Editing a nanobody against a SIR2-like domain-containing protein

The target is a SIR2-like domain-containing protein from Bacilli.

Target sequence, possibly a single domain: MNDTNDIERAKAWIEHADAILITASNGLSISEGYHIFANNNDFKEKFKLFNEQLGIQNIVQGLFYNYPSEGMRILFFQTLIKYMITDYSGSSVFYNLKKIIGTKDYFILTSNGDTHFQINKFDKDKIFEIEGNFYNGLYRDFKSIENQQLLFKQFLETYRNKKLVILELGIGKRNTLIKAPIMDLVYNEAVYRYITFNLPQEIYINKNIENQSIAIEGEINKTLKELLK

Starting nanobody, numbered sequentially rather than by an antibody scheme: QVQLVESGGGLVQAGGSLRLSCAASGRTFNLYAMGWFRQAPGKERESVAAIYLKLGITHYADSVKGRFTISRDNSKNTVYLQMNSLKPEDTAVYYCAASETSRPFPTREYDYWGQGTQVTVSS

All structures and binding outcomes here are computed predictions, not experimental measurements.

Problem: Does the K54V+T101S variant show higher predicted affinity than the starting design, our first baseline?

Solution: No, it is comparable. In the binder's CDR2 loop, valine loses K54's contact with target L177 but keeps the backbone hydrogen bond to target Q149, which needs no particular side chain. In CDR3, T101 only grazes target T176, and serine makes no lasting contact, so little seems to be at stake there. The baseline stays.

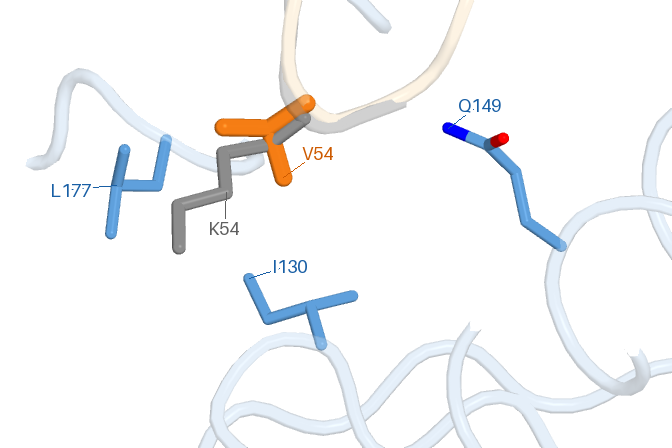
K54V near target I130, Q149 and L177, with the old side chain in gray, the new one in orange and target residues in blue. Throughout, dashed lines are the polar contacts of just the one model drawn; the discussion ignores those that don't recur across predictions.

Problem: Up, down or flat: where does predicted binding go after Y32W+I57L?

Solution: Down. In CDR1, Y32 rests against target T176, which the bulkier tryptophan hardly brushes. In CDR2, leucine keeps I57's contact with target P181 but trades target L185 for F152. Either change in fit could be responsible, and neither edit is kept.

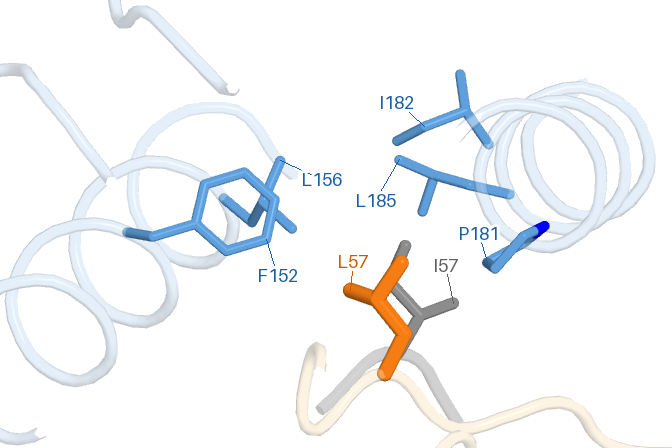
I57L among target F152, P181, I182 and L185.

Problem: If the binder carried Y52R, would its modelled binding get stronger?

Solution: No, it would weaken sharply. Y52, in CDR2, lies against P181 and D184 on a target helix and hydrogen-bonds to D184. Arginine could in principle pair with that aspartate, yet the variant cannot be placed reliably on the target. A flexible, charged chain is probably a poor substitute for a flat ring against proline. Tyrosine stays.

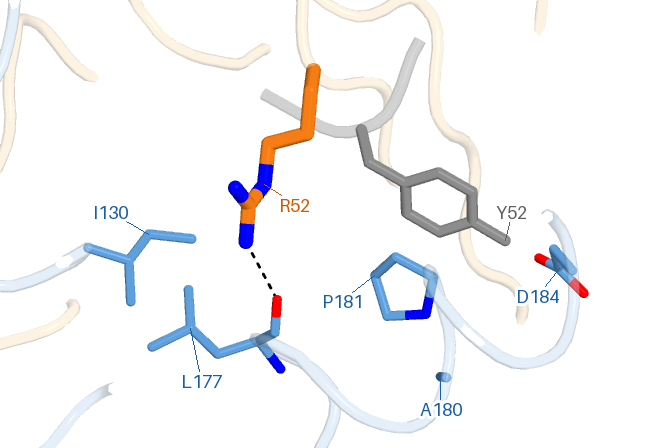
Y52R beside target L177, A180, P181 and D184.

Problem: If we introduce Y32L, should we expect the binder to improve?

Solution: Yes, an improvement is predicted. Leucine touches target T176 just as tyrosine does, and binder H59 now also leans on target N188. A compact hydrophobic side chain may fit this target loop better than an aromatic ring. Y32L joins the baseline.

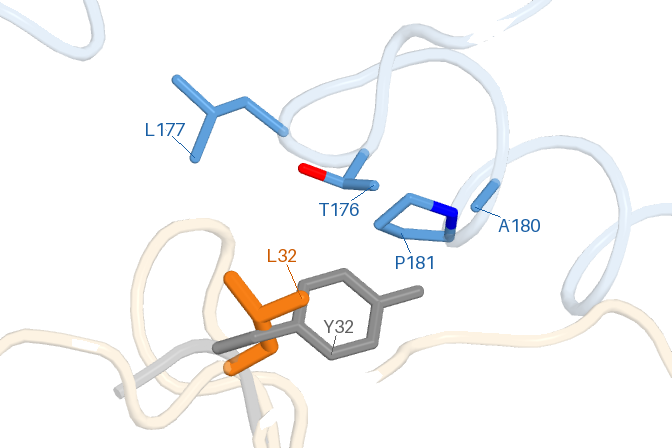
Y32L near target T176, L177, A180 and P181.

Problem: What happens to predicted affinity when Y52R is introduced with L32 in place?

Solution: It falls steeply. The edit again removes the ring against target P181 and the hydroxyl bonded to target D184, and again no trustworthy binding arrangement emerges. L32 does not compensate, and the baseline is unchanged.

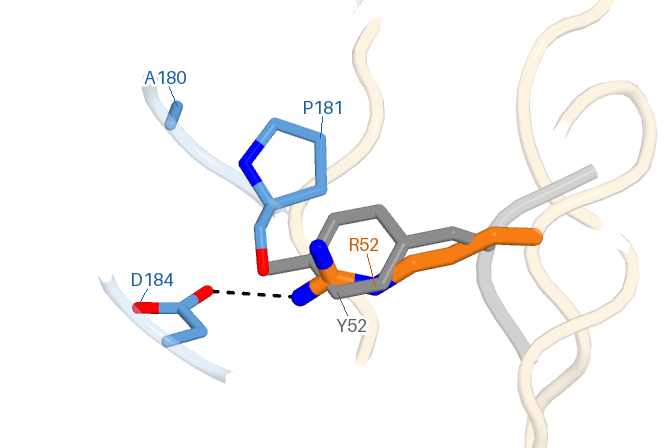
Y52R next to target A180, P181 and D184.

Problem: Does computed binding get worse or better with K54G?

Solution: Worse, most likely. In this baseline, K54's only steady contact is its backbone hydrogen bond to target Q149. Glycine keeps it, so the contacts do not explain a decline. One possibility is that glycine loosens CDR2 in a way that lysine and valine do not. K54 stays.

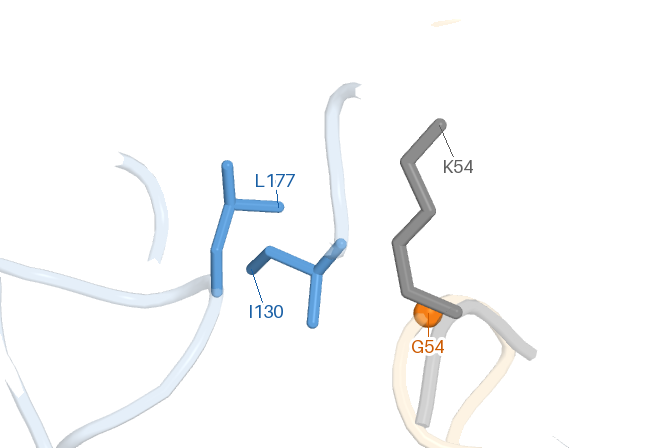
K54G near target I130 and L177.

Problem: Is the L55F variant predicted to have greater affinity than the baseline?

Solution: No, it is diminished. L55, in CDR2, sits in a hydrophobic patch formed by target L109, I130, P181 and I182. Phenylalanine keeps the first three and exchanges I182 for I178, while binder Y52 picks up target A180. Both side chains are nonpolar, which suggests the trouble is the ring's size or shape. The edit is dropped.

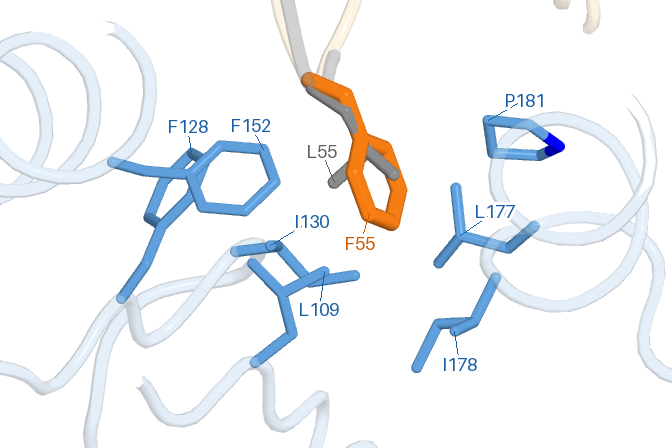
L55F among target L109, I130, I178 and P181.

Problem: After L32V, is modelled binding up, down or flat?

Solution: Down. Valine is a carbon shorter than leucine and no longer holds contact with target T176, so reach appears to matter. CDR2 contacts shift too: L55 trades target I130 for F152, H59 leans on target Y187 instead of N188, and the backbone of T58 bonds to target N188. L32 remains.

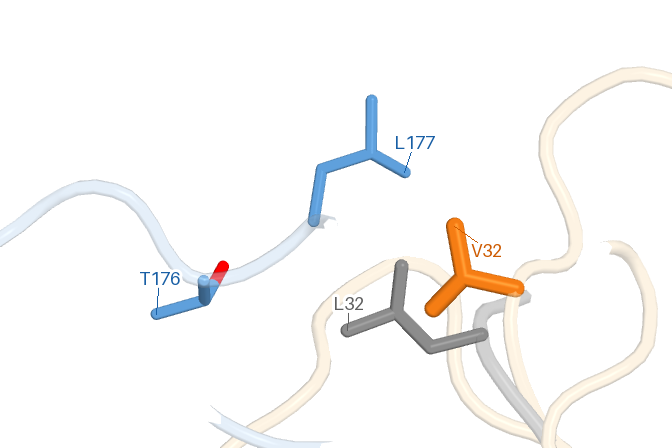
L32V beside target T176 and L177.

Problem: If the binder carried L55F+I57A, would its predicted grip on the target tighten?

Solution: No, it would become far weaker. Binder L55 and I57 together cover target L109, I130, F152, P181, I182 and L185, and with both replaced, the binder has no dependable position. L55F alone does less harm, suggesting that trimming I57 to alanine removes important hydrophobic support. Neither edit is carried forward.

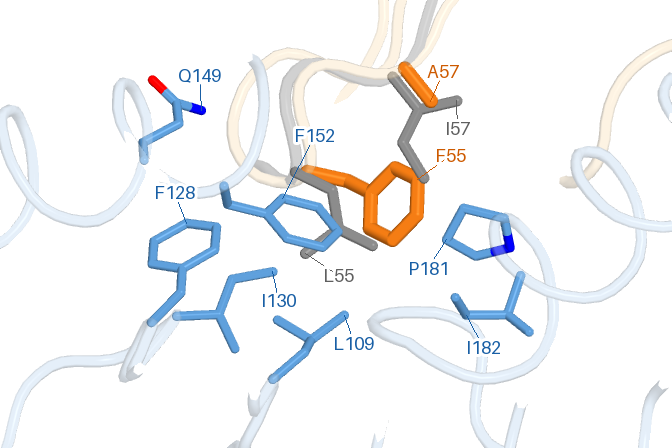
L55F+I57A among target L109, I130, F152, P181 and I182.

Problem: Should we expect a better binder from L32A+Y52F?

Solution: No, expect a decline. Alanine falls short of target T176. Phenylalanine still lies against target P181 and D184 but has no hydroxyl to bond to the aspartate. Both losses are plausible causes, and this step cannot separate them. The baseline holds.

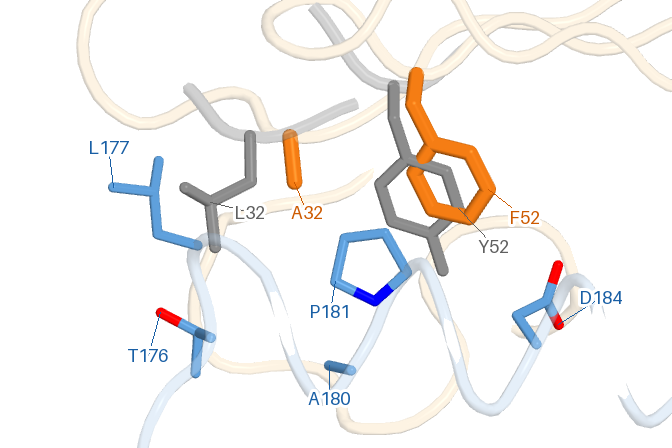
L32A+Y52F near target T176, P181 and D184.

Problem: What happens to computed affinity when H59L enters the binder?

Solution: It rises. H59, in CDR2, touches target D184 and N188 and hydrogen-bonds to N188. Leucine gives up that bond but keeps both contacts and adds target L185, a natural hydrophobic partner. The binder's framework also engages: the Y60 backbone bonds to target N188, and K65 bonds to that residue's backbone. These gains seem to outweigh the loss, and H59L joins Y32L in the baseline.

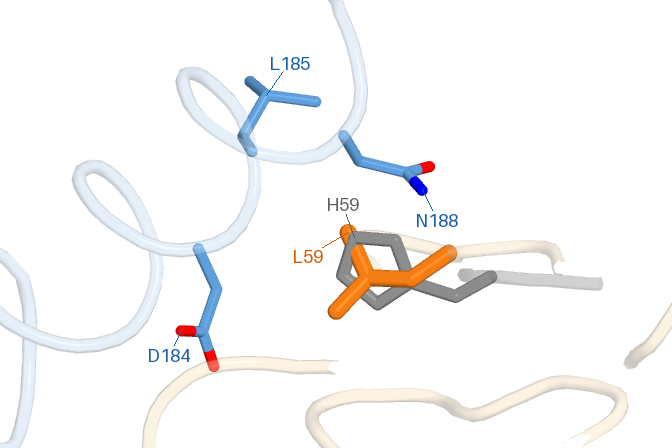
H59L beside target D184, L185 and N188.

Problem: Is binding predicted to get worse or better with Y52W+L55N?

Solution: Worse. Tryptophan preserves Y52's contacts, including the bond to target D184, and adds target A180. Asparagine bonds to the backbone of target L177 but loses target L109, and binder K54 loses its bond to target Q149. Placing a polar amide in a hydrophobic patch may be costly, though the tryptophan could also contribute. Both edits are set aside.

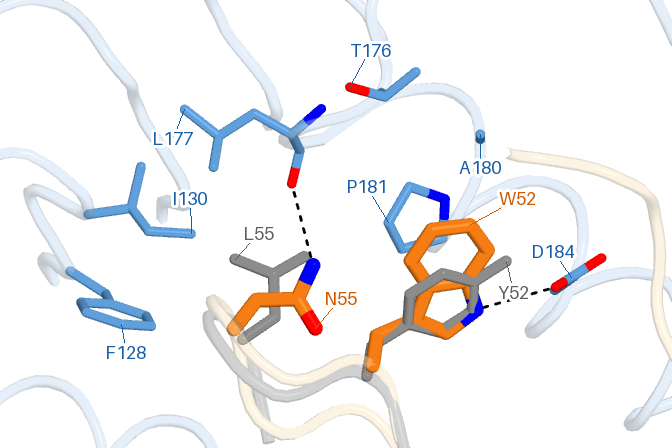
Y52W+L55N among target I130, L177, A180, P181 and D184.

Problem: Does L55I+F105W show enhanced modelled affinity over the baseline?

Solution: Yes, it is enhanced. Isoleucine meets the same target residues as leucine: L109, I130 and P181. In CDR3, F105 offers only a backbone hydrogen bond to target D184. W105 keeps it, adds another to target N208, and lays its larger ring against target D184 and Y187. Binder I57 also reaches target I182, and binder P104 reaches target N206. The new contacts point toward tryptophan, but neither edit is tested alone. Both enter the baseline.

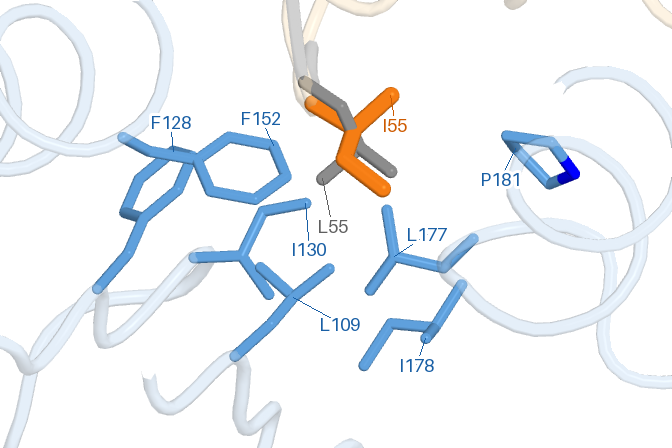
L55I among target L109, F128, I130 and P181.

Problem: Up, down or flat: what is predicted for binding after I55V+S102L?

Solution: Flat. Valine still meets target L109, I130 and P181, and in CDR3, leucine touches target T176 as serine does. Binder P106 gains a contact with target Y187 without any clear overall benefit. The baseline stays as it is.

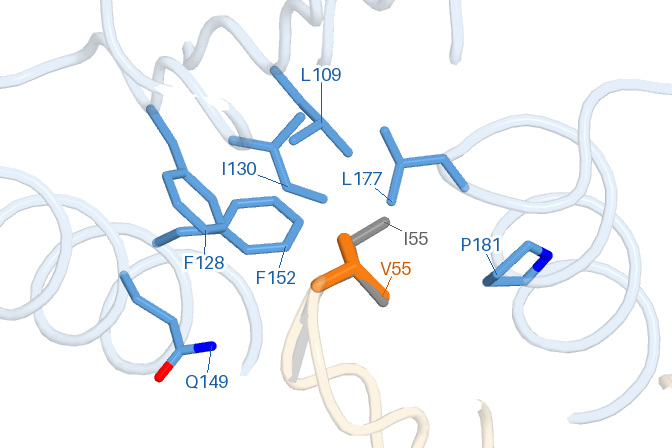
I55V among target L109, I130, F152 and P181.

The best design overall carries Y32L+L55I+H59L+F105W. Its interface is modelled with confidence, and it is predicted to bind far better than the starting nanobody.

Final sequence: QVQLVESGGGLVQAGGSLRLSCAASGRTFNLLAMGWFRQAPGKERESVAAIYLKIGITLYADSVKGRFTISRDNSKNTVYLQMNSLKPEDTAVYYCAASETSRPWPTREYDYWGQGTQVTVSS

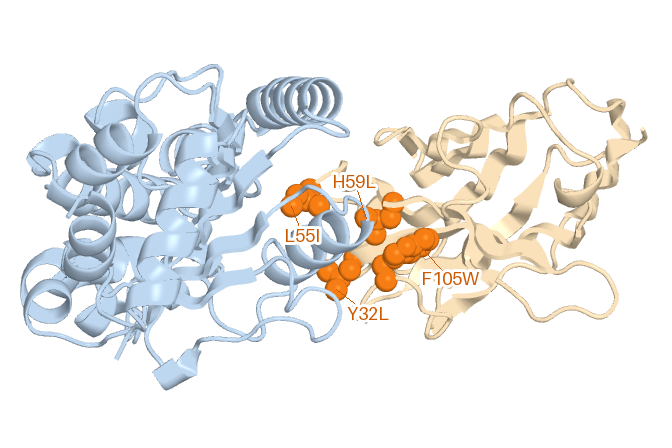
The whole final complex, with the target in pale blue, the binder in pale orange and the side chains that differ from the start as orange spheres.

The predictions favor a binder whose CDR2 covers the target helix from P181 to N188 and the neighboring hydrophobic patch around L109 and I130. Binder position 52 does best with tyrosine, which supplies both a ring for target P181 and a hydrogen bond to target D184. Position 55 suits a branched aliphatic side chain, position 57 suits isoleucine, and position 59 prefers leucine to histidine. Around this core, the predictions favor leucine at 32 to reach target T176 and, at least alongside I55, tryptophan at 105 against target D184 and Y187.

They argue against arginine at 52, phenylalanine at 55 (especially with alanine at 57), side chains too short to reach the target from 32, and probably glycine at 54. A polar residue at 55, tryptophan at 32 and loss of the hydroxyl at 52 also deserve caution, although each appears only alongside another edit.